# Substitutions in a nanobody against a Clostridium acetyltransferase

The target is an acetyltransferase (GNAT) domain-containing protein from Clostridium.

Target sequence: MKNEFRLANKKDIDNILSIFFSAVENMKNLGINQWDELYPNEDVIRNDIENNKMYILTINDTPVATIVMNEEHDKEYNDLNWKYDFKEASGKVSIIHRVCVDPNIQGKGIGKKIVMLGEEELIKQGYCAIRLDAFSQNPFALKLYSCLNYLYVGDVQFRKGKFHCFEKKL

Starting nanobody, numbered sequentially along the chain: QVQLVESGGGLVQAGDSLRLSCAASGRIDGTWVLGWFRQAPGKERERVASIAYISGKTDYADSVKGRFTISRDNAKRTLYLQMNTLKPEDTAVYYCAAFVSKSKEYWGQGTQVTVSS

Predicted complex (target, then binder):
């Protein structure tokens, strides 16, 4: 059994789109309406891949989970009191987006694994902190970041509702 | 910021066709999704059709597949909804919408479509 954490590329696109489609349908069935056909749409996902911002976890060369790590955030982040404000030249902050696990393999700690692998990669790239938001009605995401010691900093309101914002020093 | 203005609504008979237009002011680019939504009296607003800005990929509600067509003219910054074989149950206020990310959405004021039997 071969596990790999790497940048997604063009050959992965169809498998990754399938993972997102399945995850959106699974969350709908659970009553978790954080994603829909409008976001994240195929253009968003292709853009993540083409700009080398999406990492994937593969099992036997098959993608099973995604994580997007960049420096992009919605303007609502600017209204929060982030605890790790790195104004110095040596400090930089990464934003995690679109953490997605193939629902056919959920319950095996894959979400925790890909976030931890992402944290290690960001440390290698010289990042000092991570920021992210999680849908207030998604208990799985909220438990995941709590278990990984992400600190709550406040809430933002997006189209689908209230999101809790978290930060972790690396 | 973006403003959206719908036009082309009106009263028609069942079986007729109607084309709605949505003029956009402001910049629309990137991974935006544009769409038409409708709301009948006493019902929740529902998606009718959407089109991704870059790929042009379309998606339709089951109730309108084969009858409605979404399209756009990027040079005119205009979104269209061609509605064929209209039914009384298509009666609603139709809204043009644009979605930029999970935080930004823009809506028009709506145009009434009434289909008499």
């Amino acid at each position: 059994m071969k596990n790999e954490f790497r940048l997604a590329n063009k050959k992965d696109i169809d498998n990754i789109l399938s993972i997102f489609f399945s995850a959106v349908e699974n969350m709908k069935n659970l009553g978790i309406n954080q994603w829909d056909e409008l976001y994240p749409n195929e253009d968003v996902i292709r853009n993540d891949i083409e700009n080398n911002k999406m990492y994937i976890l593969t099992i036997n060369d098959t993608p099973v989970a995604t994580i997007v790590m960049n420096e992009e955030h919605d303007k609502e982040y600017n209204d929060l009191n982030w605890k790790y404000d790195f104004k110095e030249a040596s400090g930089k902050v990464s934003i995690i987006h679109r953490v997605c696990v193939d629902p056919n393999i959920q319950g095996k700690g894959i979400g925790k694994k890909i976030v931890m692998l992402g944290e290690e990669e960001l440390i290698k790239q010289g990042y000092c902190a991570i920021r992210l938001d999680a849908f207030s009605q998604n208990p799985f995401a909220l438990k995941l970041y709590s278990c990984l010691n992400y600190l709550y900093v406040g809430d933002v309101q997006f189209r689908k509702g209230k999101f809790h914002c978290f930060e972790k020093k690396l | 910021q973006v403003q959206l203005v719908e036009s082309g609504g009106g009263l028609v008979q069942a079986g007729d066709s109607l084309r709605l237009s949505c003029a956009a002011s402001g910049r629309i680019d990137g991974t935006w999704v544009l769409g038409w939504f409708r709301q009948a009296p006493g019902k929740e607003r529902e998606r009718v059709a959407s089109i991704a800005y870059i790929s042009g990929k379309t998606d339709y509600a089951d109730s309108v597949k084969g009858r409605f067509t979404i399209s756009r003219d990027n040079a005119k910054r205009t979104l269209y909804l061609q509605m064929n074989t209209l039914k009384p149950e298509d009666t609603a206020v139709y809204y043009c919408a644009a979605f930029v990310s999970k935080s930004k959405e823009y809506w028009g004021q709506g145009t009434q479509v009434t289909v008499s039997s």

All structures here are computed models of target and binder together, so every binding outcome is a prediction rather than a measurement.

## Lysine 102 to arginine

Changing lysine 102 to arginine in the binder's CDR3 loop leaves predicted binding about the same. Both residues rest against target Tyr39 and Phe158, form a salt bridge with Asp133 and share a backbone hydrogen bond with Arg159. Arginine also pairs with target Asp74, without evident benefit. Either long, positive side chain seems to suit this aromatic and acidic site, and the starting design is kept.

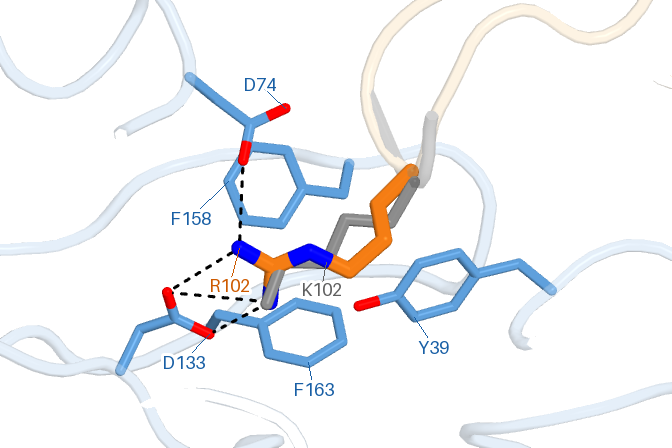
Lysine 102 to arginine, with the old side chain gray, the new one orange, and target Tyr39, Asp74, Asp133 and Phe158 blue. In every panel, a dashed line is a polar contact in that particular model; the discussion ignores those that don't recur across predictions.

## Serine 101 to leucine, glutamate 105 to aspartate

Serine 101 to leucine with glutamate 105 to aspartate gives a large predicted loss. In the starting CDR3, Ser101 hydrogen-bonds to target Asp74 and Glu105 lies against target Arg159. Leucine has no hydroxyl and aspartate has less reach, so either could be responsible, but the mutant cannot be placed reliably on the target.

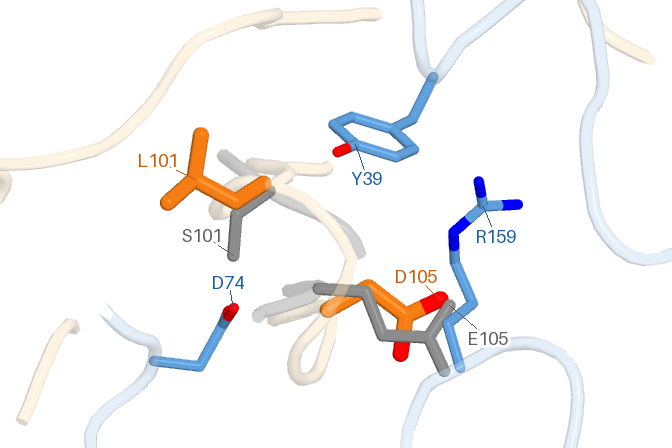
Serine 101 to leucine and glutamate 105 to aspartate, near target Tyr39, Asp74 and Arg159.

## Tryptophan 32 to histidine, valine 33 to alanine, lysines 57 and 102 to arginine

This mutant combines tryptophan 32 to histidine, valine 33 to alanine, lysine 57 to arginine and lysine 102 to arginine. It is expected to be a stronger binder and becomes the best design so far.

In CDR1, Trp32 has no lasting contact with the target. His32 hydrogen-bonds to the backbone of target Leu38, bonds through its own backbone to Asn41 and leans on Val44. Ala33 only grazes target Leu38 and Asn41, where valine fits closely. Arg57 preserves the salt bridge to target Glu42, and Arg102 again adds one to target Asp74.

Other binder residues adjust: Tyr53 gains a backbone hydrogen bond to target Asp43, Asp59 meets target Glu37, Ser103 switches its hydrogen bond from target Asp74 to Glu76, and Thr31 leaves target Asp43 and Val44. The new histidine contacts are a plausible cause, but no substitution can be credited alone.

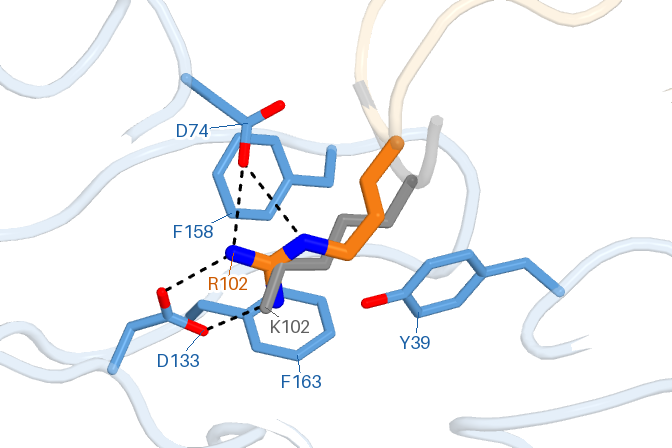
Lysine 102 to arginine, among target Tyr39, Asp74, Asp133 and Phe158.

## Alanine 33 to tyrosine

With alanine 33 to tyrosine, the design is expected to be a much weaker binder. Ala33 lightly brushes target Leu38 and Asn41, while the tyrosine mutant yields no dependable complex. A space that accepts alanine or valine probably cannot hold an aromatic ring, so light contact need not mean spare room.

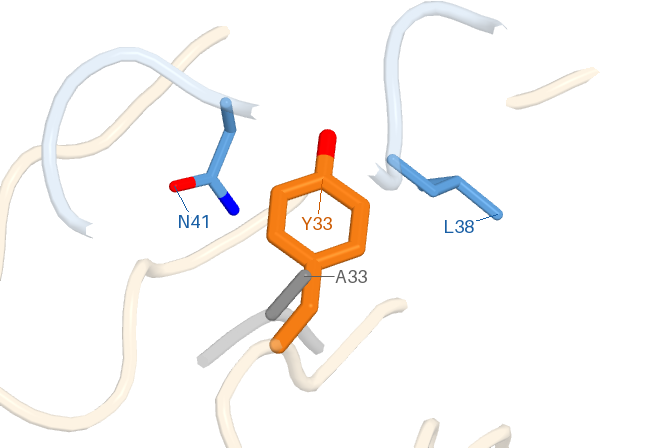
Alanine 33 to tyrosine, beside target Leu38 and Asn41.

## Histidine 32 to asparagine, serine 55 to glycine

A large predicted loss follows from histidine 32 to asparagine with serine 55 to glycine. The pair removes the ring beside target Leu38 and Val44 and the CDR2 hydroxyl that bonds to target Asp43. Either may matter, but the mutant's binding geometry is too uncertain to tell.

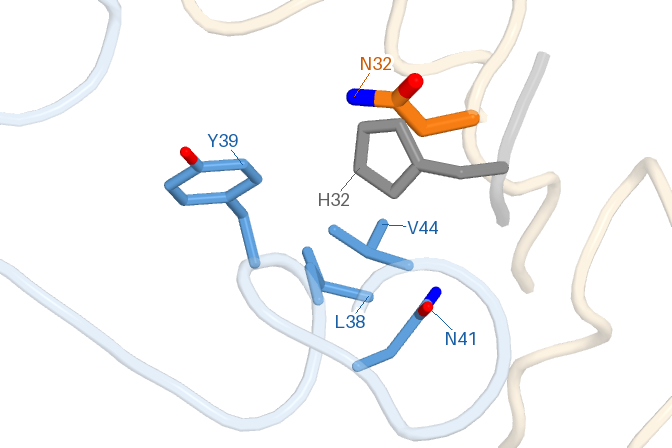
Histidine 32 to asparagine, with target Leu38, Tyr39, Asn41 and Val44.

## Isoleucine 54 to leucine, aspartate 59 to leucine

The mutant carrying isoleucine 54 to leucine and aspartate 59 to leucine is expected to be a weaker binder. Both CDR2 positions keep their partners: residue 54 touches target Asp43 and bonds to it through the backbone, and residue 59 lies against target Glu37. These contacts do not explain the loss.

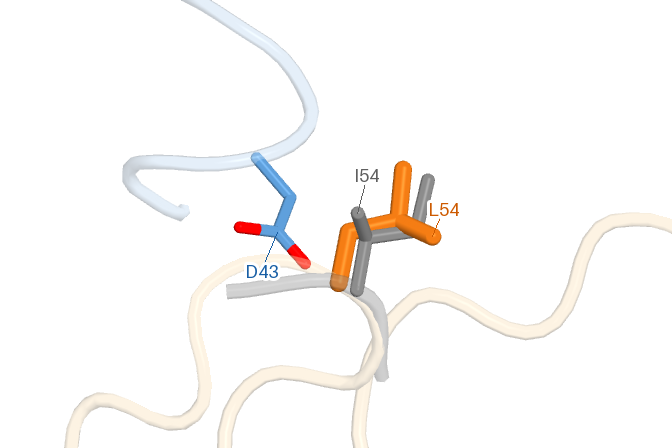
Isoleucine 54 to leucine, next to target Asp43.

## Alanine 52 to glycine

Alanine 52 to glycine brings a predicted gain and is carried forward. Both versions of this CDR2 residue only skim target Asn41 and Asp43, so the contacts offer no explanation. Removing the methyl group may let the loop settle more comfortably around target Asp43.

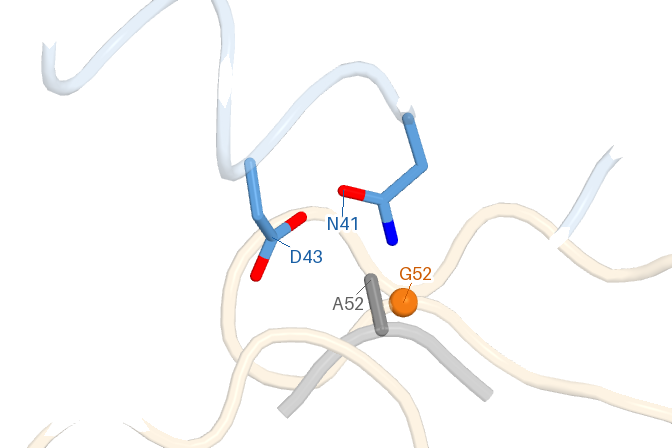
Alanine 52 to glycine, near target Asn41 and Asp43.

## Arginine 102 to proline

Changing arginine 102 to proline produces a large predicted loss. Proline still touches target Tyr39 but gives up Phe158 and the salt bridges to Asp74 and Asp133. Binder Ser103 also loses its bond to target Glu76, although binder Phe99 now reaches target Arg159. A short, uncharged residue probably serves this acidic site poorly, and proline may also constrain the loop.

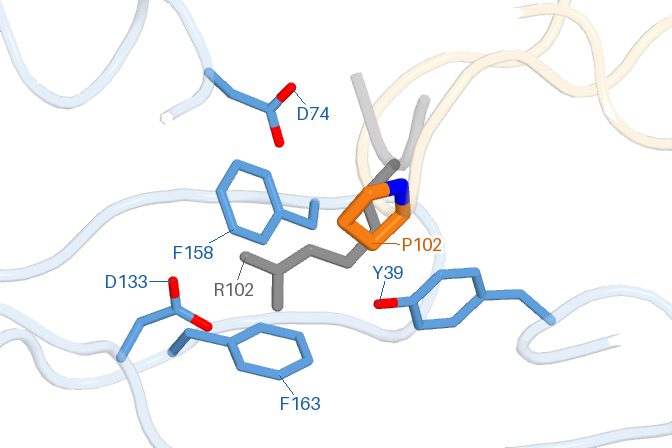
Arginine 102 to proline, with target Tyr39, Asp74, Asp133 and Phe158.

## Threonine 58 to alanine, valine 100 to alanine

Together, threonine 58 to alanine and valine 100 to alanine give a predicted gain, making this the best design so far. Neither position, in CDR2 and CDR3 respectively, holds a steady target contact before or after. An indirect effect on loop shape is possible, from either substitution or both.

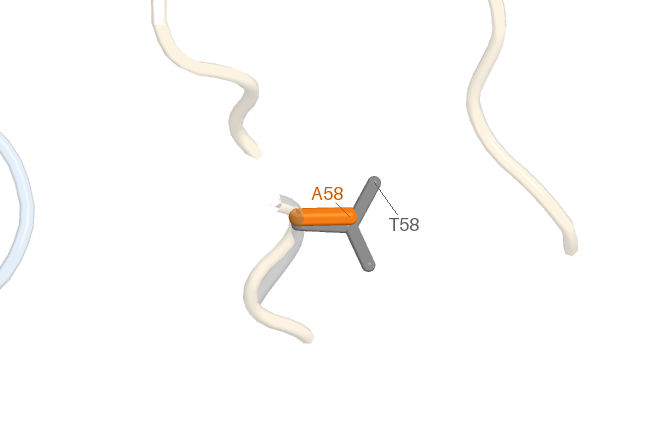
Threonine 58 to alanine, with no target residue close enough to be drawn.

## Aspartate 59 to leucine, phenylalanine 99 to glycine

Aspartate 59 to leucine with phenylalanine 99 to glycine is expected to make a much weaker binder. Binder Asp59 sits close to the like-charged target Glu37, and binder Phe99 covers target Leu38. No trustworthy complex emerges for the mutant. Any relief of repulsion may be outweighed by losing the ring, though Leu59 also appears in an earlier predicted loss.

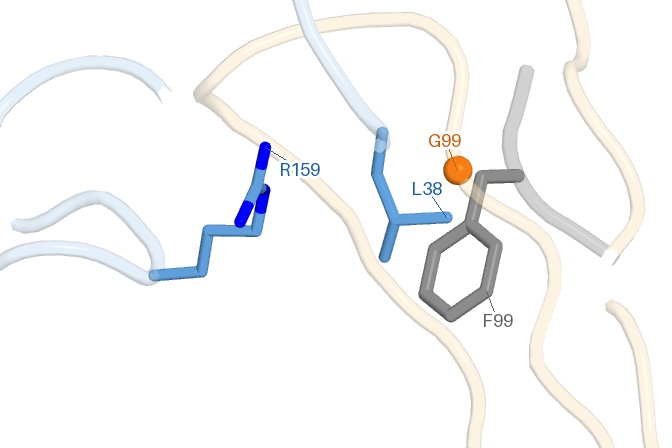
Phenylalanine 99 to glycine, near target Leu38 and Arg159.

## Isoleucine 54 to arginine, arginine 102 to lysine

Predicted binding is essentially unchanged by isoleucine 54 to arginine with arginine 102 to lysine. Arg54 keeps the backbone bond to target Asp43 and adds a salt bridge to Glu50. Lys102 retains target Tyr39, Phe158 and Asp133, trading the Asp74 salt bridge for backbone bonds to Asp74 and Arg159. The changes may offset each other or each matter little, and neither is kept.

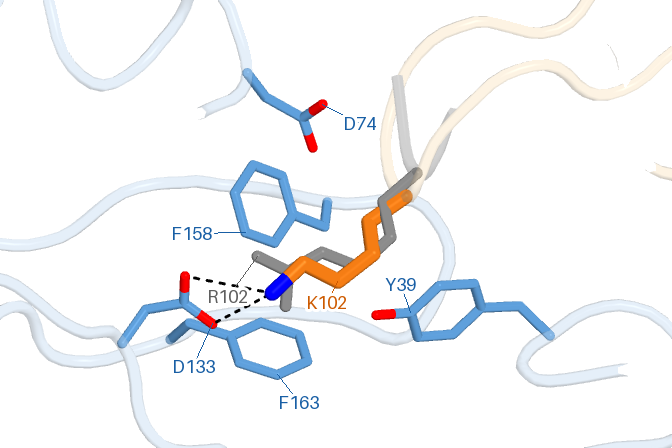
Arginine 102 to lysine, among target Tyr39, Asp74, Asp133 and Phe158.

## Isoleucine 28 to leucine, isoleucine 54 to arginine, arginine 57 to serine, arginine 102 to proline

Combining isoleucine 28 to leucine, isoleucine 54 to arginine, arginine 57 to serine and arginine 102 to proline gives a predicted loss. Position 28 stays out of steady contact, Arg54 pairs with target Glu50, and Ser57 hydrogen-bonds to target Glu42, which Arg57 by now scarcely reaches. Pro102 keeps target Tyr39 and Phe158 but again lacks the salt bridges, the likely cost. The added and retained contacts may explain why the loss is milder than with proline alone.

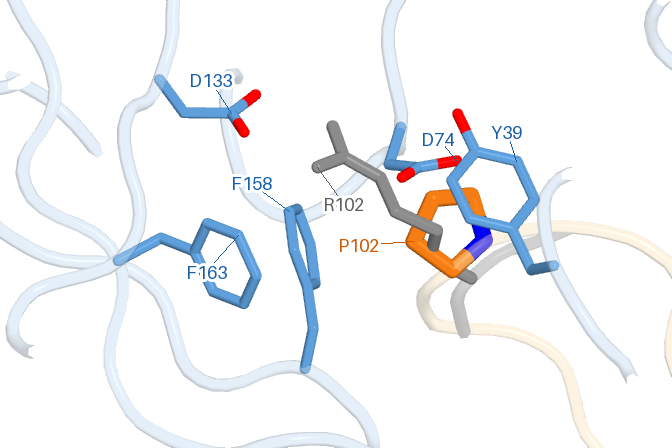
Arginine 102 to proline, beside target Tyr39, Asp74, Asp133 and Phe158.

## Tyrosine 53 to histidine, serine 55 to threonine, aspartate 59 to glutamate, arginine 102 to methionine

A much weaker binder is expected from tyrosine 53 to histidine, serine 55 to threonine, aspartate 59 to glutamate and arginine 102 to methionine. His53 and Thr55 maintain the hydrogen bonds to target Asp43, but Thr55 leaves target Glu42 and Glu59 leaves target Glu37. Met102 touches only target Tyr39, losing Phe158 and the salt bridges. This suggests that length without charge is insufficient at 102, though the other substitutions may contribute.

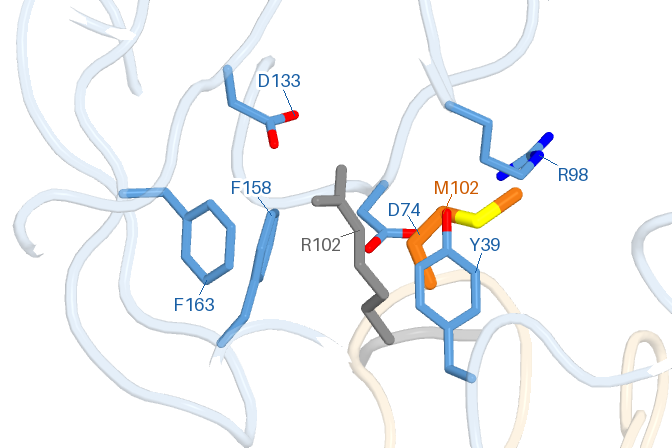
Arginine 102 to methionine, with target Tyr39, Asp74, Arg98, Asp133 and Phe158.

## Histidine 32 to asparagine, arginine 102 to lysine

Pairing histidine 32 to asparagine with arginine 102 to lysine causes a large predicted loss. Asn32 reproduces histidine's contacts with target Leu38, Asn41 and Val44. Lys102 lacks the salt bridge to target Asp74, and binder Ser103 loses its bond to target Glu76. Because lysine is tolerated in other mutants, suspicion falls on asparagine, although its contacts do not show why.

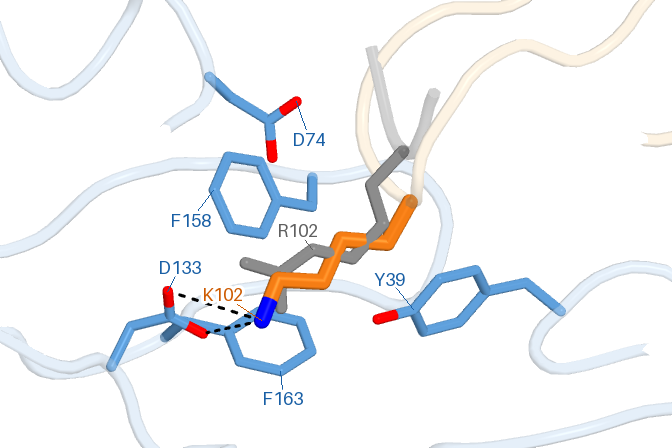
Arginine 102 to lysine, near target Tyr39, Asp74, Asp133 and Phe158.

## Glycine 52 to arginine, isoleucine 54 to arginine, aspartate 59 to tyrosine, phenylalanine 99 to valine

For glycine 52 to arginine, isoleucine 54 to arginine, aspartate 59 to tyrosine and phenylalanine 99 to valine together, the predicted loss is large. Without a credible complex, the new contacts are unknown. Arg52 may crowd target Asn41 and Asp43, Tyr59 adds bulk beside target Glu37, and Val99 removes the ring from target Leu38. Arg54, tolerated earlier, is a less likely cause.

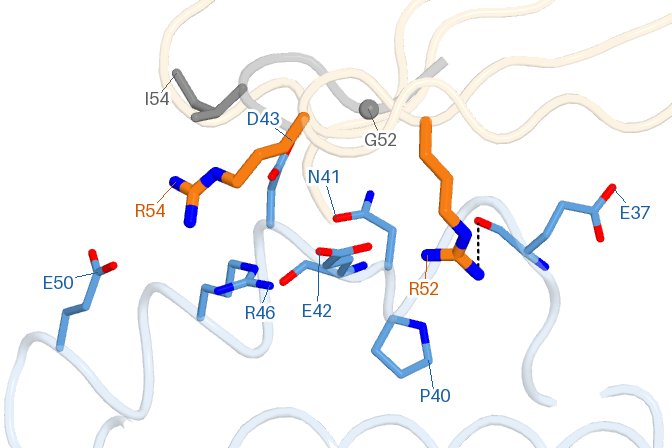
Isoleucine 54 to arginine and glycine 52 to arginine, with target Glu37, Asn41, Glu42, Asp43 and Glu50.

## Phenylalanine 99 to isoleucine

On its own, phenylalanine 99 to isoleucine leads to a large predicted loss. Ile99 still meets target Leu38 and adds Arg159, and binder Phe37 also comes against target Leu38. However, binder His32 loses its contacts with target Leu38, Asn41 and Val44. The ring at 99 may therefore help hold CDR1 in place on the target.

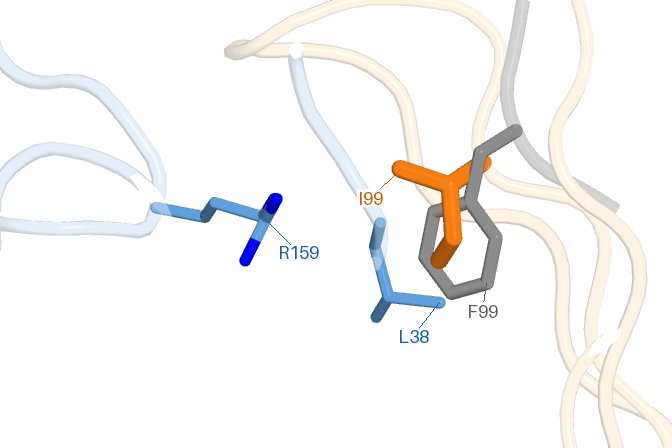
Phenylalanine 99 to isoleucine, beside target Leu38 and Arg159.

## The final design and what the target wants

The best design overall is the mutant that introduces Ala58 and Ala100, and it also carries His32, Ala33, Gly52, Arg57 and Arg102. It is expected to be a much stronger binder than the start, and its interface is modeled with confidence.

Final sequence: QVQLVESGGGLVQAGDSLRLSCAASGRIDGTHALGWFRQAPGKERERVASIGYISGRADYADSVKGRFTISRDNAKRTLYLQMNTLKPEDTAVYYCAAFASRSKEYWGQGTQVTVSS

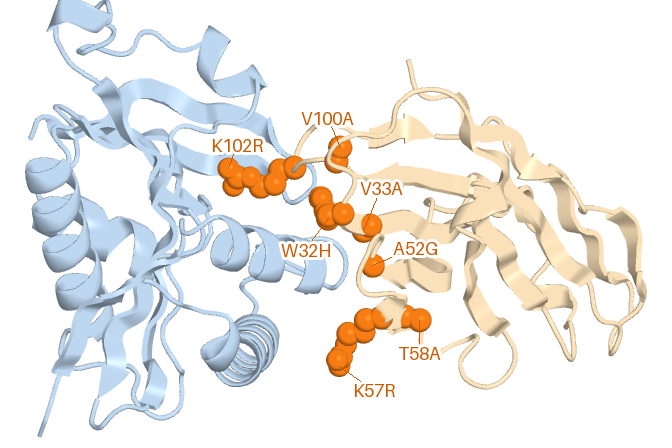
The whole final complex, with the target pale blue, the binder pale orange, and side chains that differ from the start as orange spheres.

The predictions favor a long, positive side chain at binder position 102, arginine or lysine, lying against target Tyr39 and Phe158 and reaching Asp133. Around target Leu38, they favor histidine at 32 and phenylalanine at 99. CDR2 holds target Asp43 through the backbone of residues 53 to 55 and the Ser55 hydroxyl. Binder Arg47, Ser103 and Glu105 complete the interface at target Glu37, Glu76 and Arg159, respectively.

Small residues are favored beside these contacts: glycine at 52 and, as parts of combined changes, alanine at 33, 58 and 100. The predictions argue most directly against tyrosine at 33, isoleucine at 99 and proline at 102. With less certainty, because they appear only in combinations, they also disfavor asparagine at 32, methionine at 102 and replacing Asp59.